The target is a universal stress protein from Planctomycetia.

Target sequence: MSLFTGKALVVPWDFSEMSQASLQKAIDCVDDPSLIRVVHVATLPPAGEPGVLWGTVTEDSIAEHCQESFAKYCQGKPGYDRVTFTTLFGDPGSQITEYAENENAELIIISSHGHTGLAHLFIGSVAERVVRLAHCPVLVLRS

Starting nanobody binder, numbered sequentially along the chain: EVQLVESGGGLVQAGGSLRLSCVASGIIFDPFYMAWYRQPPGNERDWVATIADDKTEYADSVKGRFTVSRDNAKNTLYLQMNSLEPEDTATYYCWDYILDIWGQGTLVTVSS

Modelled complex:
Amino acid sequence: MSLFTGKALVVPWDFSEMSQASLQKAIDCVDDPSLIRVVHVATLPPAGEPGVLWGTVTEDSIAEHCQESFAKYCQGKPGYDRVTFTTLFGDPGSQITEYAENENAELIIISSHGHTGLAHLFIGSVAERVVRLAHCPVLVLRS
Amino acid sequence: EVQLVESGGGLVQAGGSLRLSCVASGIIFDPFYMAWYRQPPGNERDWVATIADDKTEYADSVKGRFTVSRDNAKNTLYLQMNSLEPEDTATYYCWDYILDIWGQGTLVTVSS
């Protein structure tokens, strides 16, 4: 496929099978996987959660684990070793779209949902918000 | 998709022991930030223990009596509960922070 002009391609990631399919689609669509920016938006638990209060669960430890889990997922998969992975914190819709804008992305590839439930008739809330907020094209993959 | 299923609950006399299991299925993700919570009858859900990477933390009320552990080869989180007291009666839930998913719970009843 030759839809893009050599600028970044953003792939939101939530460790679901649907986000895995989105990444594979991005890999299939580019000649140079180093253009692919995989982004995961995490949150801290509420400040009252004891693991957070005691320093066991921090932004740094979450980001490190997410990176390690993503790296394990990528082992042995052609092209996957050249994508980049970034963990952001906050609201997924706004974090994804702001990240794509800052990276001058020409496309966001996102799954319609993070799961398979009643989703065949609905777009998930993160994908809906990304479609509304993005300043670049958004490709929504249905399961 | 990942599902969490708790088991091992039941009726036990005070001073007894139980071992709860939480089996993660549909694994594509290696869980490492998991916790046990409990909900006593008629009360709110309370934190019990967390395992994060190779570190563990416990609520003061269970420290020294409960031990959380994980067997990654079996995708299973454990809660070993010793010296049980009637106040430990609750439905026990496991939770995966990264995926923000909960199990369905397993009931523990501690009789005097």
């Amino acid at each position: 496929m030759s839809l893009f002009t050599g600028k970044a391609l953003v792939v939101p990631w939530d460790f679901s099978e649907m986000s895995q399919a989105s990444l594979q689609k991005a890999i299939d669509c580019v000649d140079d996987p180093s253009l692919i920016r995989v982004v995961h938006v995490a949150t801290l638990p509420p400040a009252g959660e004891p693991g957070v209060l005691w320093g066991t669960v921090t932004e740094d430890s979450i980001a490190e684990h997410c990176q390690e889990s993503f790296a394990k997922y990528c082992q042995g998969k052609p092209g996957y070793d050249r994508v980049t992975f970034t963990t952001l914190f906050g609201d997924p819709g706004s974090q994804i779209t702001e990240y794509a804008e800052n990276e001058n992305a020409e496309l966001i590839i996102i799954s319609s949902h993070g799961h398979t439930g009643l989703a065949h008739l609905f777009i998930g809330s993160v994908a809906e918000r990304v479609v509304r907020l993005a300043h670049c094209p958004v490709l929504v993959l249905r399961s | 998709e990942v599902q969490l299923v708790e088991s091992g609950g039941g009726l036990v006399q005070a001073g007894g022991s139980l071992r709860l299991s939480c089996v993660a299925s549909g694994i594509i993700f290696d869980p490492f930030y998991m916790a046990w919570y409990r909900q006593p009858p008629g009360n709110e859900r309370d934190w019990v223990a967390t395992i994060a990477d190779d570190k563990t933390e416990y609520a003061d009320s269970v420290k020294g009596r409960f031990t959380v552990s994980r067997d990654n080869a079996k995708n299973t989180l454990y809660l070993q509960m010793n010296s049980l007291e009637p106040e430990d009666t609750a439905t026990y839930y496991c939770w995966d922070y990264i995926l923000d998913i909960w199990g369905q719970g397993t009931l523990v009843t501690v009789s005097s």

All structures and binding effects here are computed estimates and would need confirmation by experiment.

The first round changes binder Tyr33 to Arg in CDR1, which is predicted to shift binding unfavorably. The tyrosine packs against target Val57, Ser61 and Ile62 and hydrogen-bonds to Ser61 and the Thr56 backbone. The arginine variant cannot be placed reliably on the target, so any explanation is tentative, but a flexible, charged chain may substitute poorly for the ring. The starting design remains the parent.

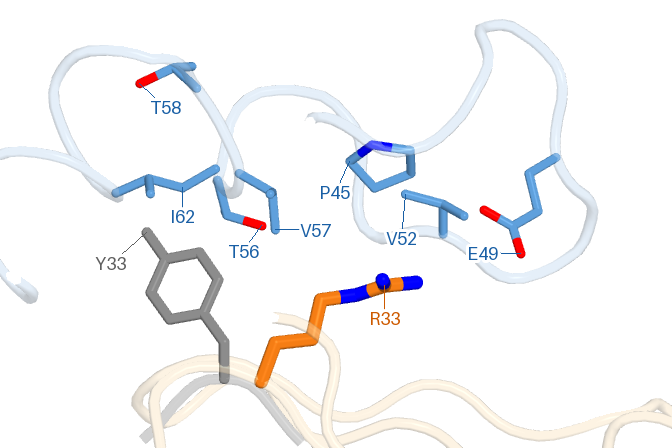
Tyr33 to Arg near target Glu49, Thr56, Val57 and Ile62, with the old side chain gray, the new one orange and target residues blue. Throughout, dashed lines are the polar contacts of just the one model drawn; the text goes by what most predictions agree on, which may be fewer bonds.

The binder bearing Glu57 to Leu, in CDR2, is predicted to engage the target more tightly than the parent does. Leucine keeps the glutamate's contact with target Trp54 and adds Pro50, suggesting that this patch prefers a hydrophobic partner to a carboxylate. The hydrogen bond to target Glu49 also passes from binder Tyr37 to Tyr33. Leu57 is carried forward.

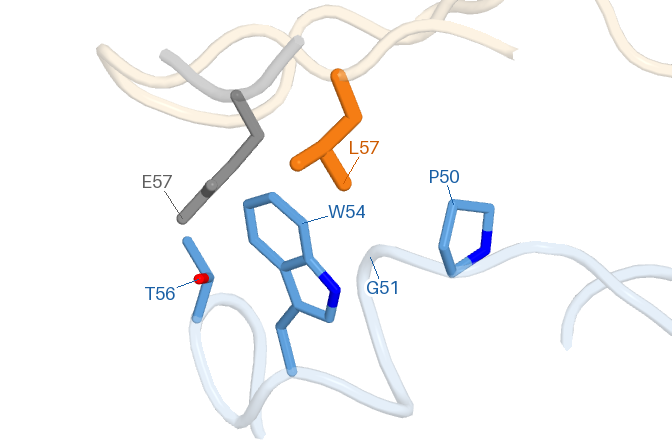
Glu57 to Leu beside target Pro50 and Trp54.

In the next round, Ile101 to Val in CDR3 looks like a step backward in predicted binding. Isoleucine rests against target His115, whereas valine, one carbon shorter, makes no lasting contact. Binder Leu99 also loses His115, and binder Trp95 loses target Pro45. The extra reach of isoleucine probably helps seat this loop, and Ile101 stays.

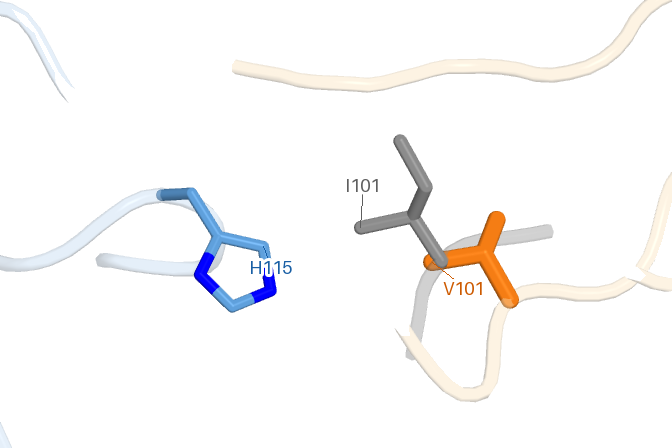
Ile101 to Val beside target His115.

Modelling estimates that Phe29 to Ile, in CDR1, boosts binding. Both side chains lie against target Phe15 and the helical residues His65 and Ser69, and isoleucine also touches Cys66. Binder Ile28 gains target Trp13, and binder Phe32 gains target Ser61. A compact, branched hydrophobe may settle against the helix better than a flat ring does. Ile29 joins the parent.

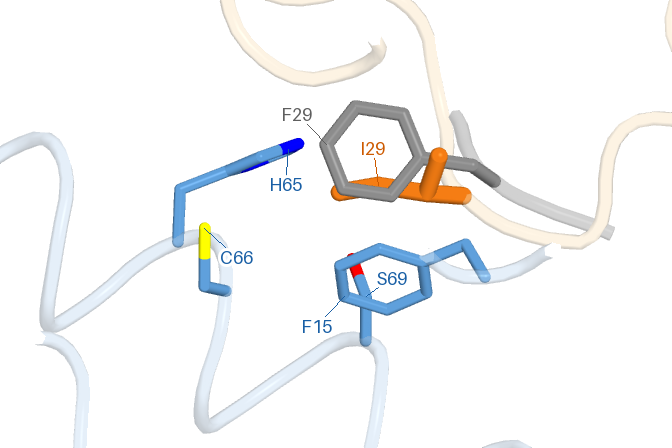
Phe29 to Ile among target Phe15, His65, Cys66 and Ser69.

Tyr97 to Ser, when placed in the parent's CDR3, shifts predicted binding very unfavorably. Tyrosine packs against target Ala42, Val52 and Ile62 and hydrogen-bonds to the Thr43 backbone. Serine only grazes Thr43 and Pro45, and binder Trp95, Ile98 and Ile101 each lose a contact. The site appears to need a side chain long enough to fill it and reach the target backbone. The change is dropped.

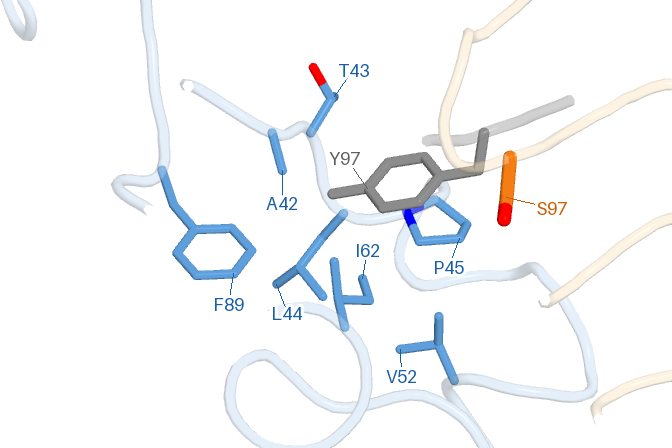
Tyr97 to Ser near target Ala42, Thr43, Pro45, Val52 and Ile62.

With Ile98 to Ser, also in CDR3, the binder is expected to engage the target far less tightly than the parent does. Isoleucine sits against target Phe15 and Cys66, while serine merely brushes nearby residues. Binder Phe32 loses target Ser61 and Ile62, and binder Tyr33 loses its bond to target Glu49. A small polar group probably leaves this hydrophobic site underfilled, and Ile98 is retained.

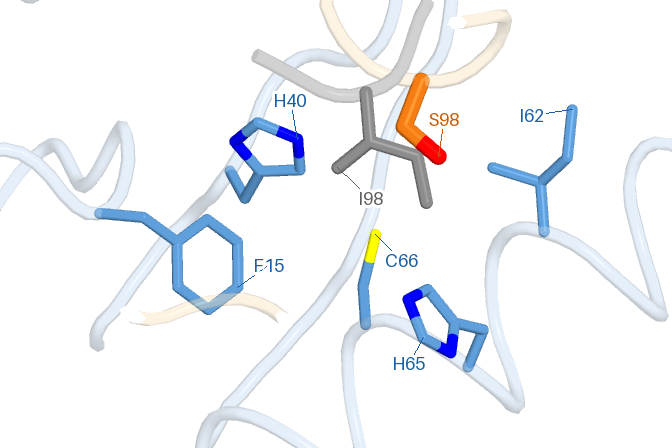
Ile98 to Ser near target Phe15, Ile62, His65 and Cys66.

The Leu99 to Ala mutant looks like a large setback in the predictions. This CDR3 leucine packs against the rings of target Phe15 and His115. Alanine makes only a backbone hydrogen bond to His115, and binder Ile101 loses its contact with that histidine. The new bond apparently cannot replace the lost nonpolar surface, so the parent keeps Leu99.

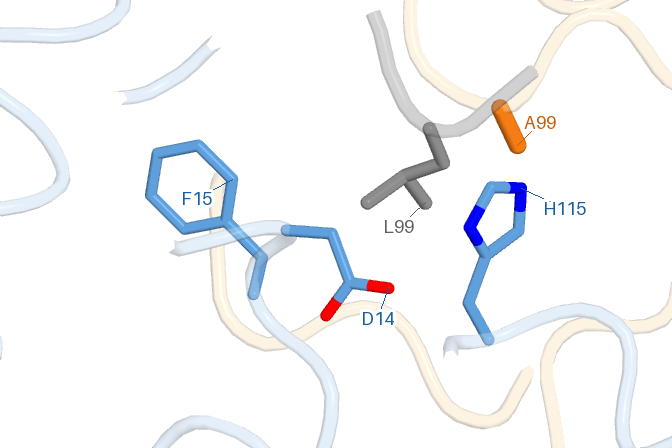
Leu99 to Ala beside target Phe15 and His115.

The following round pairs Thr50 to Val with Leu57 to Phe in CDR2, and together they are estimated to diminish binding. Threonine hydrogen-bonds to target Glu49 and touches Trp54; valine, lacking the hydroxyl, only skims Glu49. Phenylalanine keeps the leucine's contacts with target Pro50 and Trp54. The lost hydrogen bond is a plausible cause, but the two effects cannot be separated. Neither change is kept.

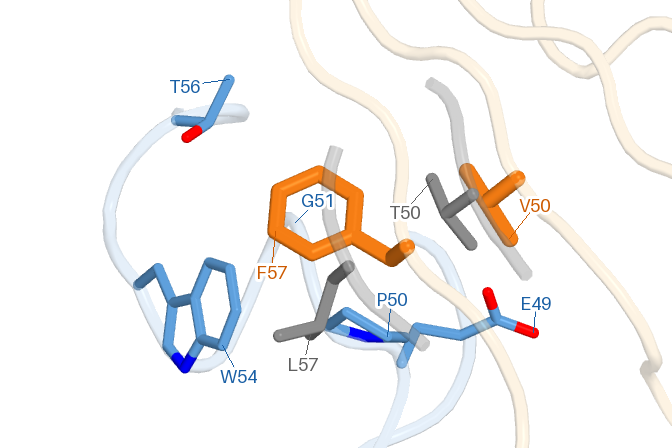
Leu57 to Phe and Thr50 to Val near target Glu49, Pro50 and Trp54.

Placing Tyr97 to Arg in the parent favorably shifts computed binding. Arginine keeps the hydrogen bond to the target Thr43 backbone, adds one to the Gly51 backbone, and packs against Pro45 in place of Ala42, Val52 and Ile62. Unlike serine, it has the length to span the site, and its guanidinium group is well suited to backbone carbonyls, which may explain the gain. Arg97 is carried forward.

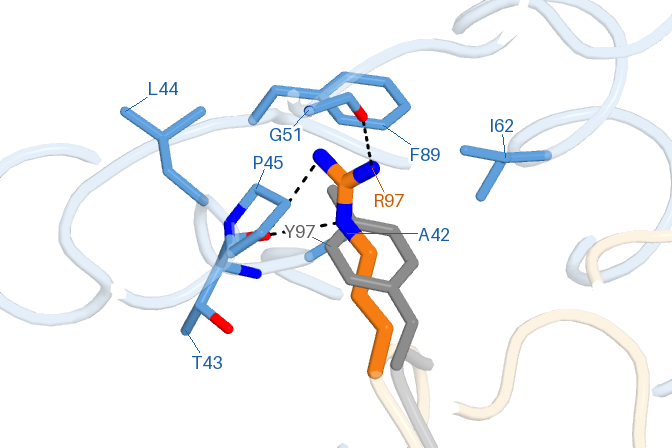
Tyr97 to Arg near target Thr43, Pro45 and Gly51.

The binder bearing Pro31 to Leu, in CDR1, is predicted to engage the target about as tightly as the parent does. Neither residue makes a persistent contact, which probably accounts for the indifference. Binder Tyr33 trades target Val57 for Leu53, and binder Lys55 also loses Val57, with no evident net effect. Pro31 stays.

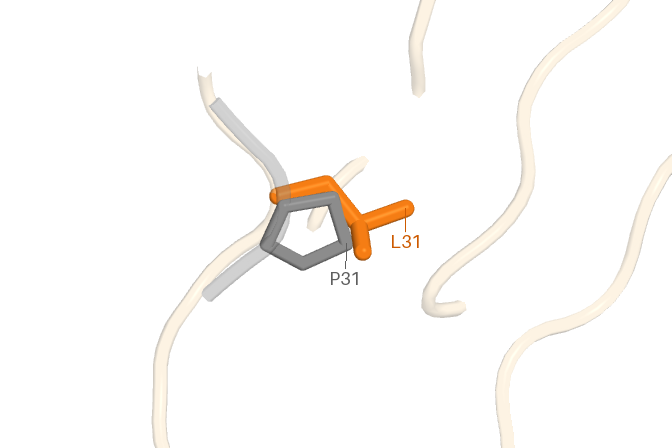
Pro31 to Leu, with no target residue close enough to be drawn.

Tyr33 to Phe in CDR1, combined with Lys55 to Tyr in CDR2, looks like a major step backward in modelled binding. The parent's Tyr33 hydrogen-bonds to target Glu49 and the Gly51 backbone and packs against Glu49, Val57 and Ile62. Phenylalanine retains only Val57. At binder position 55, contact moves from target Val57 to Thr56. The missing hydroxyl is a likely contributor, although neither change is tested alone. Both are discarded.

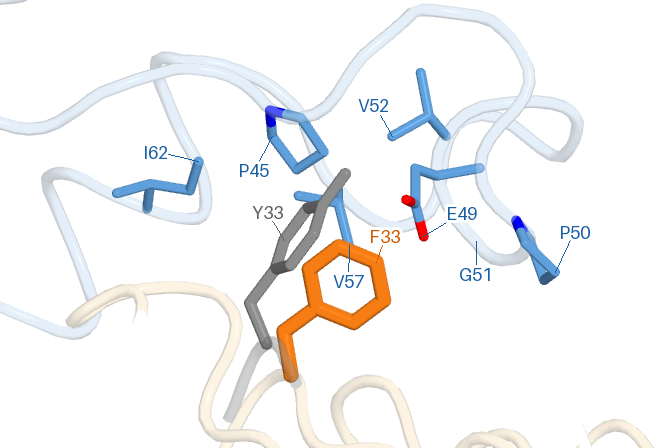
Tyr33 to Phe near target Glu49, Gly51, Val57 and Ile62.

The calculations estimate that Asp53 to Gly together with Leu57 to Tyr, both in CDR2, strengthens binding. The aspartate only grazes target Val57, and glycine has no stable contact. Tyr57 keeps target Pro50 and Leu53 and exchanges Trp54 for Val52, while binder Tyr33 moves its packing from target Glu49 and Val57 to Leu53 and Thr58. The ring may cover this hydrophobic patch well, or glycine may let the loop relax; the credit cannot be divided. Both changes enter the parent.

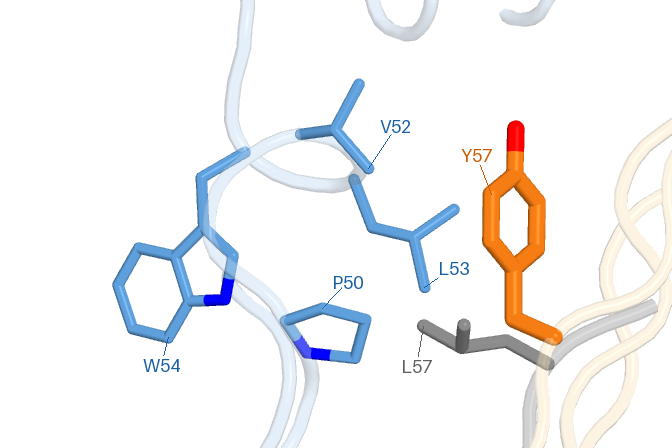
Leu57 to Tyr beside target Pro50, Val52, Leu53 and Trp54.

Introducing Ile29 to Gln is predicted to shift binding unfavorably. Glutamine holds on to target Phe15 but loses the isoleucine's contacts with His65, Cys66 and Ser69. Farther away, binder Tyr57 loses target Pro50 and Val52. A polar amide seems ill suited to the niche between Phe15 and the helix, and Ile29 remains.

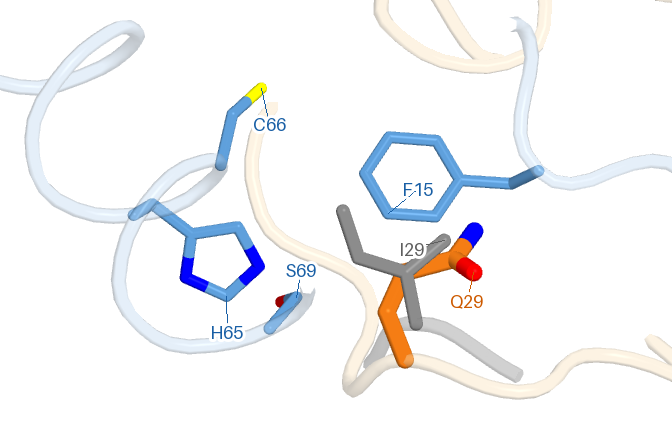
Ile29 to Gln among target Phe15, His65, Cys66 and Ser69.

The binder bearing Ile28 to Val and Ile29 to Phe, both in CDR1, is expected to engage the target much less tightly than the parent does. Val28 still meets target Phe15 and Tyr73, and Phe29 touches the same residues as Ile29, so the local contacts do not explain the result. The binder shifts its pose, however, and its Phe32 loses target Ser61 and Ile62. This agrees with the earlier preference for Ile29, though Val28 may share responsibility. The parent is unchanged.

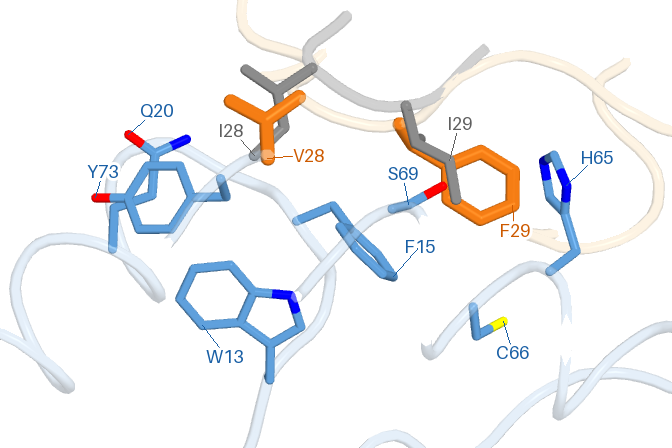
Ile29 to Phe and Ile28 to Val near target Phe15, His65, Cys66, Ser69 and Tyr73.

Tried in the current parent, Tyr33 to Arg looks like a large loss in predicted binding. Here tyrosine hydrogen-bonds to target Glu49 and packs against Leu53, Thr58 and Ile62. Arginine could in principle pair with the glutamate, yet the variant again has no dependable placement. The position appears to favor a rigid ring with a polar tip, and Tyr33 is retained.

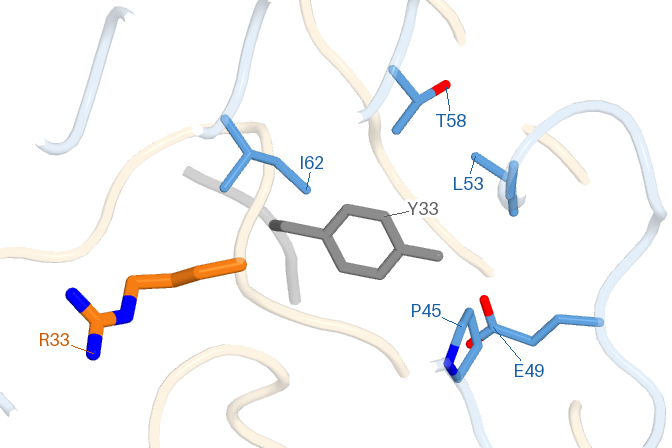
Tyr33 to Arg, laid onto the parent's pose, near target Glu49, Leu53, Thr58 and Ile62.

The best design overall differs from the start by Phe29 to Ile, Asp53 to Gly, Glu57 to Tyr (by way of Leu) and Tyr97 to Arg. It is predicted to bind far better, with a confidently modelled interface.

Final sequence: EVQLVESGGGLVQAGGSLRLSCVASGIIIDPFYMAWYRQPPGNERDWVATIAGDKTYYADSVKGRFTVSRDNAKNTLYLQMNSLEPEDTATYYCWDRILDIWGQGTLVTVSS

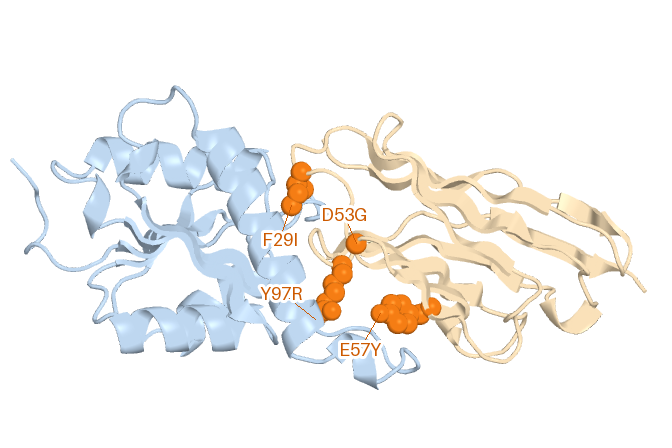
The final complex, with the target pale blue, the binder pale orange and side chains that differ from the start as orange spheres.

For this target, the predictions favor branched hydrophobic residues at binder positions 29 and 98, against target Phe15 and the helix carrying Ile62 to Ser69, and full-sized Leu99 and Ile101 against target His115. The target patch from Pro50 to Trp54 prefers leucine to glutamate at binder position 57, and the best design places tyrosine there, alongside Gly53. Polar groups are favored where they have partners: binder Arg97 reaches the target backbone at Thr43 and Leu53, and the hydroxyls of binder Tyr33, Tyr37 and Thr50 meet target Glu49.

The predictions argue against shortening binder residues 97, 98, 99 or 101, against glutamine or phenylalanine at 29, and against arginine at 33. Removing the hydroxyl at 33 or 50 also appears unfavorable, although that evidence comes only from paired changes.